The target was an ABC transporter ATPase from Bacteroidota, possibly a single domain of it.

Target sequence: MPSYSSLPDHSRVWVYQSNRLLDSHEIKEIKKAAEVFLEEWAAHGKSLMAAIEIFYNHFIVIMIDEEQASASGCSIDASFKFIQELEKELKITLLDRLMVAFRQDEGISVCRIDEFESKIKSEEIDEDVIVFNNLVDTKKTFDSQWEVLLKDSWHRKLLLPK

Starting minibinder sequence: MSEEEVLEELARLVIRYFEARDEASYRALYRFLKEALEEGRIPSDPEQLAAEVAAVVARLAGSSEPSRSVARLVRGVLRSIMRSR

Predicted starting complex, target first:
Amino acid sequence: MPSYSSLPDHSRVWVYQSNRLLDSHEIKEIKKAAEVFLEEWAAHGKSLMAAIEIFYNHFIVIMIDEEQASASGCSIDASFKFIQELEKELKITLLDRLMVAFRQDEGISVCRIDEFESKIKSEEIDEDVIVFNNLVDTKKTFDSQWEVLLKDSWHRKLLLPK
Amino acid sequence: MSEEEVLEELARLVIRYFEARDEASYRALYRFLKEALEEGRIPSDPEQLAAEVAAVVARLAGSSEPSRSVARLVRGVLRSIMRSR
Repeated sequence: MPSYSSLPDHSRVWVYQSNRLLDSHEIKEIKKAAEVFLEEWAAHGKSLMAAIEIFYNHFIVIMIDEEQASASGCSIDASFKFIQELEKELKITLLDRLMVAFRQDEGISVCRIDEFESKIKSEEIDEDVIVFNNLVDTKKTFDSQWEVLLKDSWHRKLLLPK
Repeated sequence: MSEEEVLEELARLVIRYFEARDEASYRALYRFLKEALEEGRIPSDPEQLAAEVAAVVARLAGSSEPSRSVARLVRGVLRSIMRSR
């Protein structure tokens, strides 16, 4: 199976953020499940070049190069169901779009978007905080625009008056 | 360490962060930068430091121009440290 780094810049990307840190046992289980899933995905007669990677003990990232074979709606549905199964097995959320991950102290903190907005407005968190823009959808934008300052992300809307 | 040596070590830590993309490399960068700032061995201006480190990273990597990702990382980490003081 190809590594994430070997996929071309146009590869489609989905970033799934866990609501909590994943421990080493959970990461091992996710990697094992991902290997099985990727083998089954390829075995359905498609030459999909895909990778699944875990970053920072928080994010599951799926990438697909569609140059030789495009992902079908059924194939994309299968990857979504794979993520849903991980949620159930590990008792985590990966599909909650109202959670913001950001750099704080020596690590990553996660909180709800309304709480994040309050912390920015109270100056508990700096406006130049590093946030994770999980809406990146190509390898090119993932490599260059995933980890960005708040002001360079869609999160900057939280700085606007209501 | 001299200011030049501090900037080179910061650059190596940044390179390691983007190569490893793990929490250990982030912590190493954070702690080194915090110590360097506390000792007064680097500019405290986030944009100046980010530009200087990005330039050193570009030289070490053989790149013709500084990376915006490097500059953003350095600026964000320094601001996070300054906020925690």

All structures and effects on binding described here were computed, and none was measured.

The first variant paired E23→S with Y26→L in the binder's second helix, and it came out far behind the starting design in the prediction. E23 had rested against target Y56 and formed a salt bridge with target R103, while Y26 had lain against the target's R103 and E106. With both replaced, the binder could not be placed reliably, and neither swap could be blamed alone. The starting design remained the baseline.

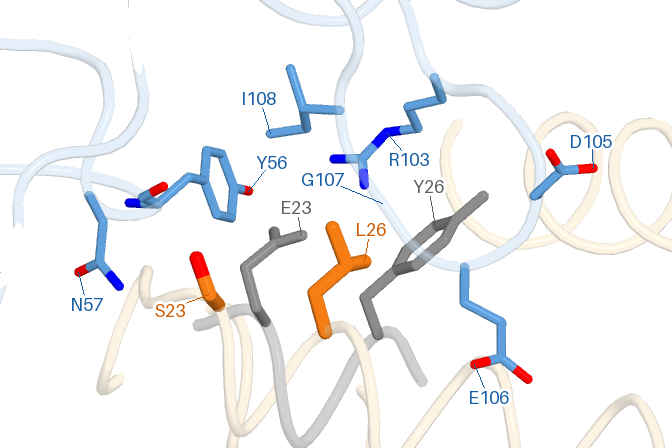
E23→S and Y26→L near target Y56, R103 and E106, with old side chains in gray, new ones in orange and target residues in blue. These views use one predicted model apiece and draw its polar contacts as dashes; only those that persist from model to model count as bonds in the text.

Combining R21→K with E23→S also left the binder far behind in the prediction. From the loop before the second helix, R21 had touched the target's F55 and Y56 and paired with its E147. No dependable complex emerged. The swap shared with the previous variant cast suspicion on E23→S, without isolating it.

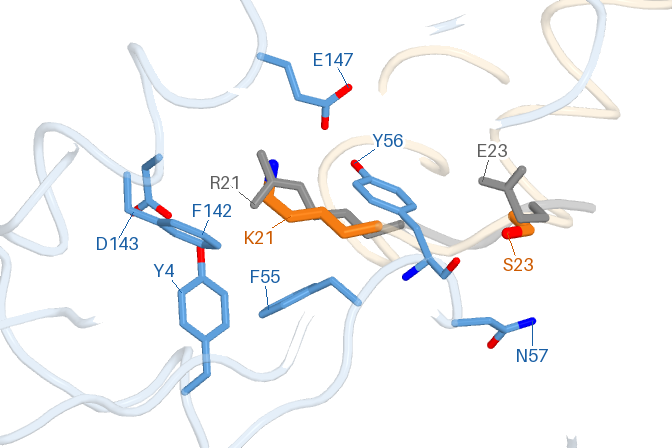
R21→K and E23→S beside target F55, Y56, N57 and E147.

S80→V, in the binder's fourth helix, came out behind the baseline. Serine had only grazed target D105, whereas valine settled against the target's Q104 and D105, and binder R21 and E23 gained hydrogen bonds elsewhere. These added contacts did not explain the setback, though a branched, nonpolar side chain may have suited such polar neighbors poorly.

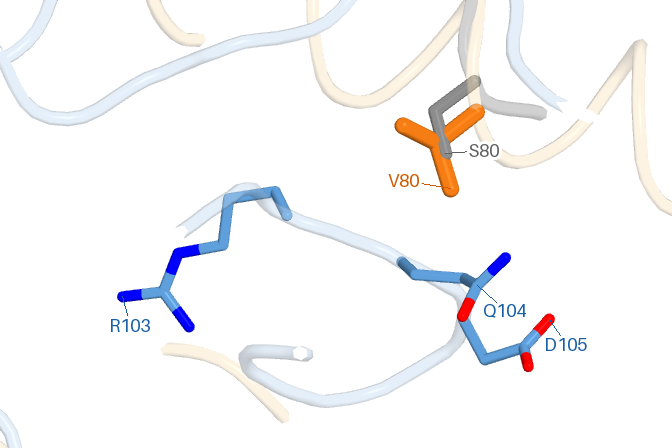
S80→V next to target R103, Q104 and D105.

On its own, Y26→L fell far behind in the prediction, with no trustworthy binding mode. Leucine is hydrophobic but lacks tyrosine's flat ring and hydroxyl, which probably fitted the long, charged side chains of target R103 and E106 better.

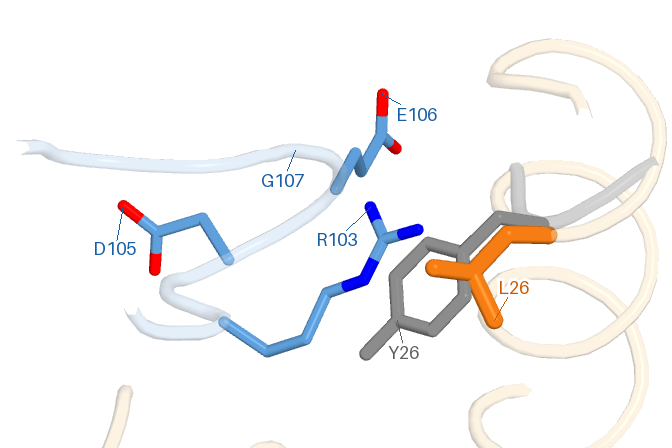
Y26→L, with the variant overlaid on the earlier design's pose, near target R103, D105 and E106.

With R21→K and R72→E together, the binder came out ahead in the prediction. K21 gave up the salt bridge to target E147, but it stayed against the target's F55 and Y56, reached its Y4 and made a backbone-to-backbone hydrogen bond with Y56. In the fourth helix, R72 had hydrogen-bonded to the backbone of target S144. E72 bonded to the backbone of target L149 instead, despite lying near the like charge of target D152. Meanwhile binder R68 paired with D152, and binder S69 took over the bond to S144. The gain may have come from this wider rearrangement, and both swaps entered the baseline.

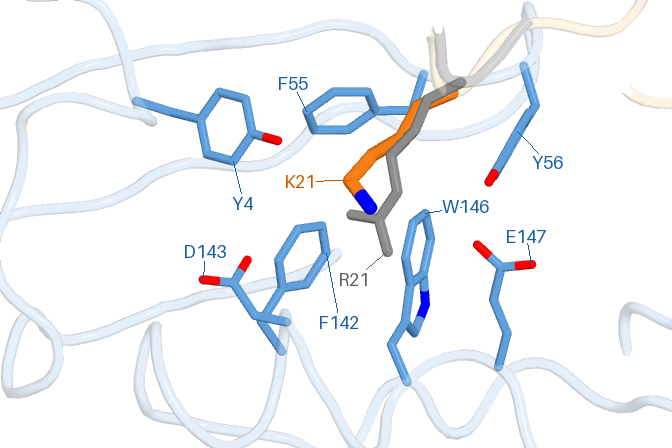
R21→K among target Y4, F55, Y56 and E147.

A variant carrying R27→A, Y30→F and R79→D landed far behind the new baseline. Binder R27 had leaned on target E106, Y30 on target D105 and E106, and R79 had formed salt bridges with target D126 and D128. The modelled complex was too uncertain to read. Putting a carboxylate beside those aspartates was a plausible cause, although the other swaps may have contributed.

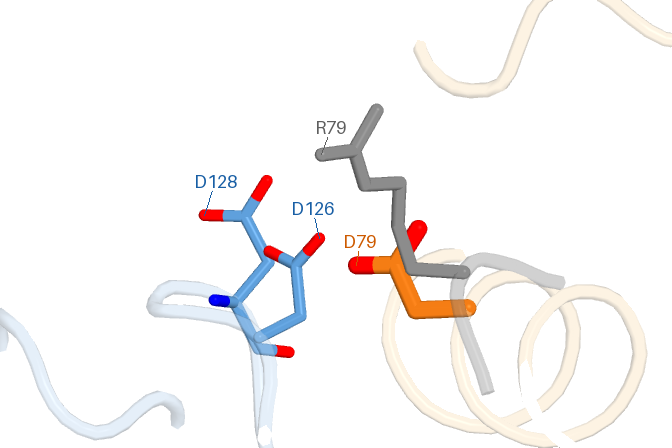
R79→D facing target D126 and D128.

Tested alone, E23→S came out far behind in the prediction. Glutamate had lain against target Y56 and I108 while pairing with target R103, but serine only brushed Y56. Contacts also slipped at binder K21, E72 and R79. Serine presumably lacked both the reach and the charge for this site.

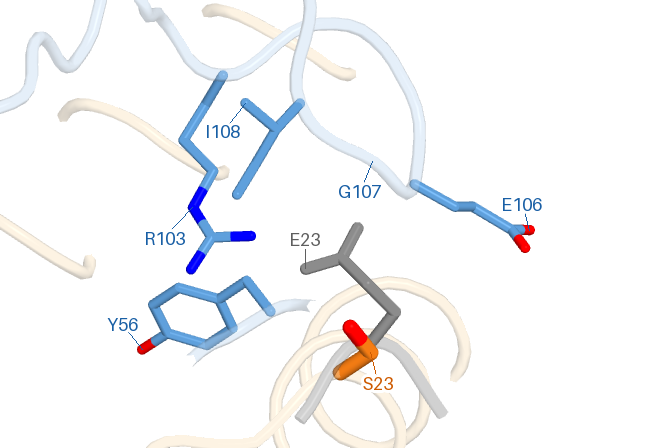
E23→S near target Y56, R103 and I108.

R31→Y with R75→D put the binder far behind the baseline. Y31 still touched target E106 but could not keep arginine's salt bridge. D75 lost the pairing with target D128 and most of the contact with target L149, and binder R79 let go of target D126. Each swap removed a positive charge facing an acidic residue, which likely accounted for the result.

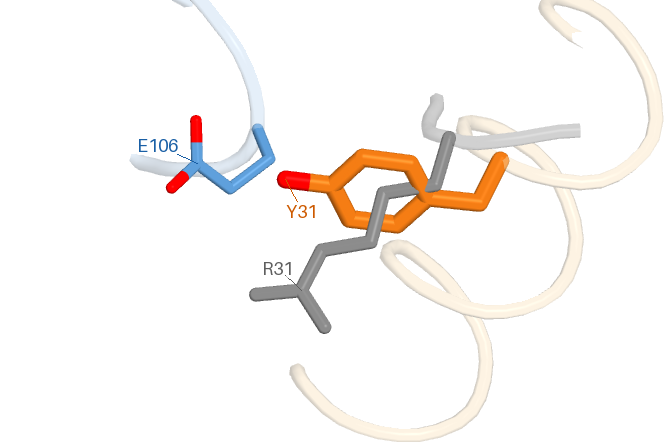
R31→Y beside target E106.

The swaps R68→I and R83→N, toward opposite ends of the fourth helix, came out behind in the prediction. R68 had paired with target D152, whereas isoleucine found no lasting partner. R83 had paired with target D126 and bonded to the backbone of target E123, whereas the shorter asparagine scarcely reached the surface. Lost charge pairing again seemed responsible, with each swap's share unknown.

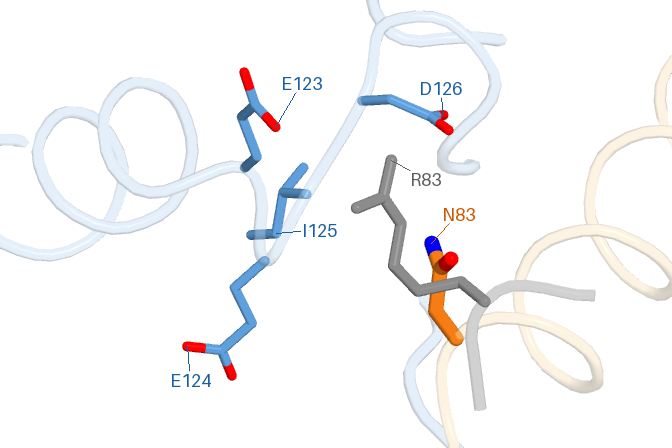
R83→N near target E123, E124 and D126.

For S80→R, the prediction placed the variant far behind. Serine had made only glancing contact with target D105, and with arginine no reliable arrangement was found. Nearby acidic residues were evidently no guarantee that an added positive charge would help, perhaps because the position had little room.

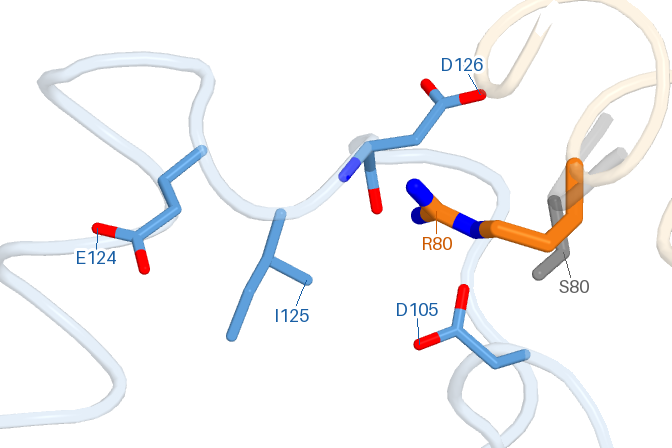
S80→R near target D105, E124 and D126.

Y26→R likewise ended far behind the baseline, leaving the binder's placement unresolved. Arginine could in principle have paired with target E106, but it would also have faced the like charge of target R103. Taken with the leucine result, this suggested that the tyrosine ring itself mattered.

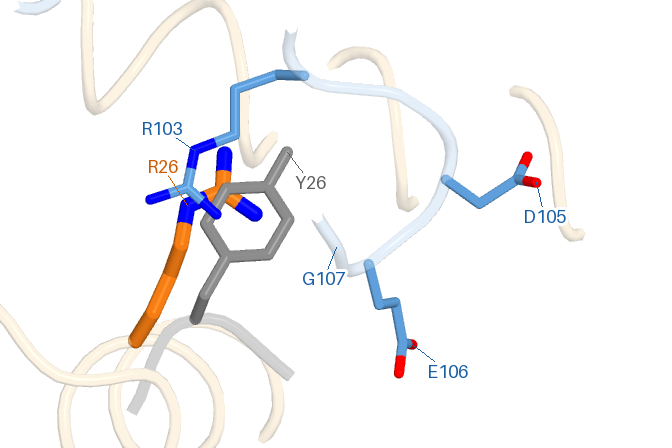
Y26→R alongside target R103, D105 and E106.

Together, E23→W, R31→K and R68→L came out far behind in the prediction. The replaced residues had formed salt bridges with target R103, E106 and D152, respectively, and only lysine preserved the original charge. There was no credible complex to inspect. A bulky tryptophan in place of E23 was a reasonable suspect, but its effect could not be separated from the rest.

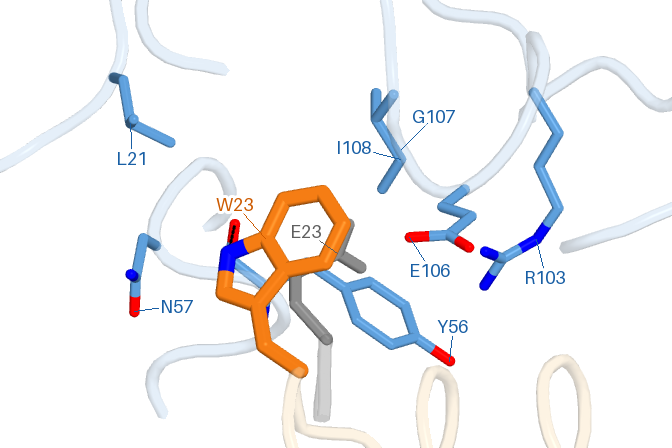
E23→W among target Y56, R103 and I108.

The combination of Y17→L, S69→R and G76→A moved ahead in the prediction. In the first helix, Y17 had hydrogen-bonded to target Y56, R103 and E147, while leucine simply rested on Y56. R69 traded serine's bond to the backbone of target S144 for one to the backbone of target D143, and formed a salt bridge with E147. A76 set its methyl group against target I130, which glycine had hardly reached, and alanine also generally favors a helix. Binder K21 gained contact with target W146, although binder E23 lost its hold on target R103 and I108. The gains apparently outweighed the losses, and all three swaps were carried into the baseline.

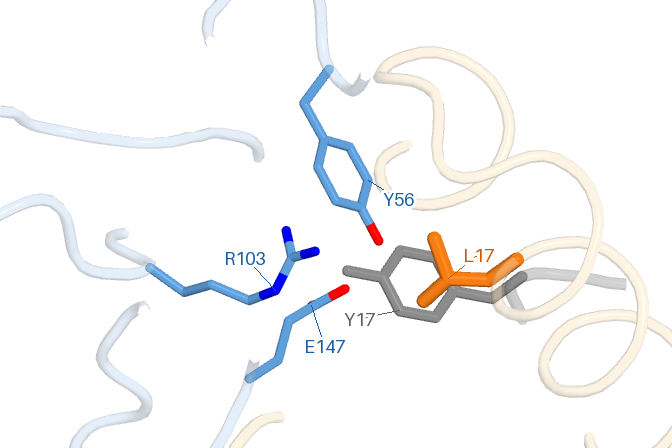
Y17→L beside target Y56, R103 and E147.

Tried in this new setting, S80→V again came out behind. Valine pressed more closely on target D105 than serine had, and binder E23 recovered its contacts with target R103 and I108, but binder R27 lost a salt bridge to target E106. The mixed contacts gave no clear cause, though every larger residue tried at position 80 had trailed serine.

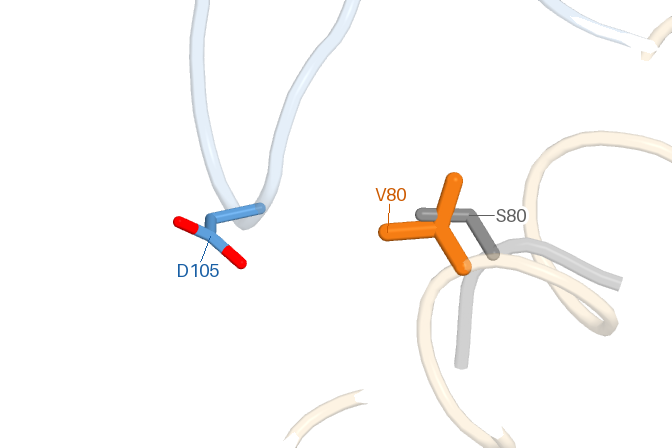
S80→V against target D105.

S25→V, in the second helix, came out ahead in the prediction and joined the baseline. Neither serine nor valine made sustained contact with the target. Nearby, binder E23 regained its salt bridge to target R103 and its contact with target I108, while binder R31 lay less closely against target E106. Valine may have adjusted how the helix sat, but E23 had also recovered with S80→V, so that alone did not explain the gain.

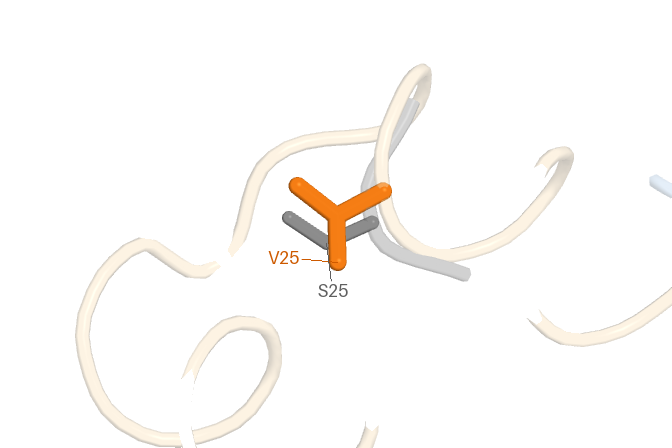
S25→V, with no target residue near enough to be drawn.

The reversal K21→R fell behind the baseline in the prediction. Arginine kept lysine's contacts with target F55, Y56, F142 and W146 and added salt bridges to target D143 and E147. Elsewhere, however, binder R79 lost its salt bridge to target D126. A local gain may thus have come at the expense of the overall fit, and K21 was retained.

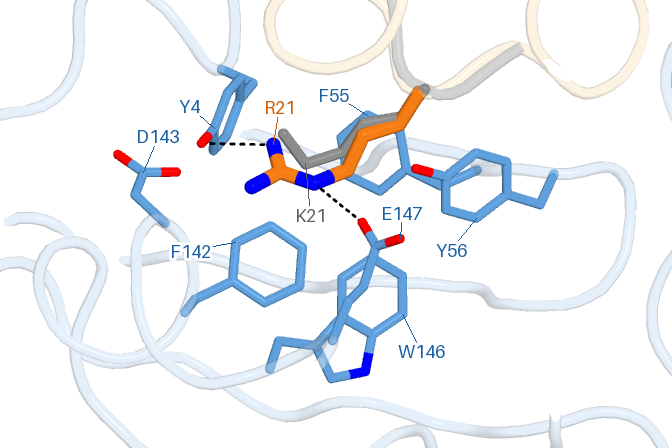
K21→R among target F55, Y56, F142, D143, W146 and E147.

The best design carried Y17→L, R21→K, S25→V, S69→R, R72→E and G76→A. It came out far ahead of the starting design in the prediction, with a confidently modelled interface.

Final minibinder sequence: MSEEEVLEELARLVIRLFEAKDEAVYRALYRFLKEALEEGRIPSDPEQLAAEVAAVVARLAGSSEPSRRVAELVRAVLRSIMRSR

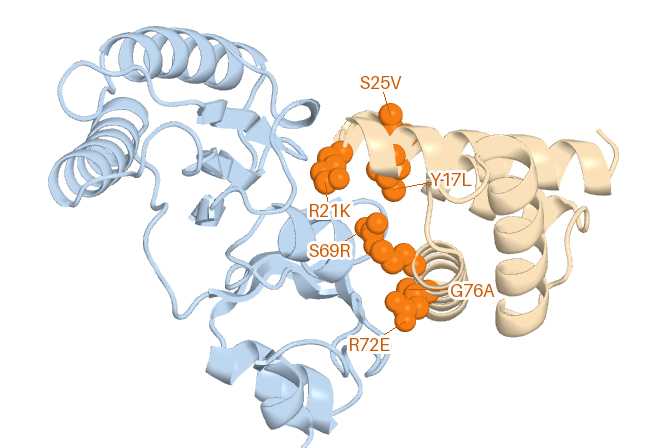
The whole final complex, with the target in pale blue, the binder in pale orange and the side chains that differ from the start as orange spheres.

Against this target, the predictions favored a binder whose second helix presented glutamate at 23 and tyrosine at 26 to the surface around target R103. Single swaps gave those two positions the clearest support, while binder R27, Y30 and R31 covered target E106. In the binder's loop, lysine at 21 was preferred to arginine against the target's aromatic F55, Y56, F142 and W146.

Along the fourth helix, the predictions favored keeping arginines at 68, 75, 79 and 83, toward the target's acidic D152, D128 and D126, though this evidence came from combined swaps. The same caution applied to leucine at 17 against target Y56, arginine at 69 by the backbone of target D143, glutamate at 72 against target L149 and alanine at 76 against target I130. Valine at 25 helped without steadily touching the target.

The changes to avoid were replacing binder E23 or Y26, enlarging binder S80, and removing or reversing positive charges opposite the target's acidic loops. Extra contacts at a single position were no assurance of better predicted binding.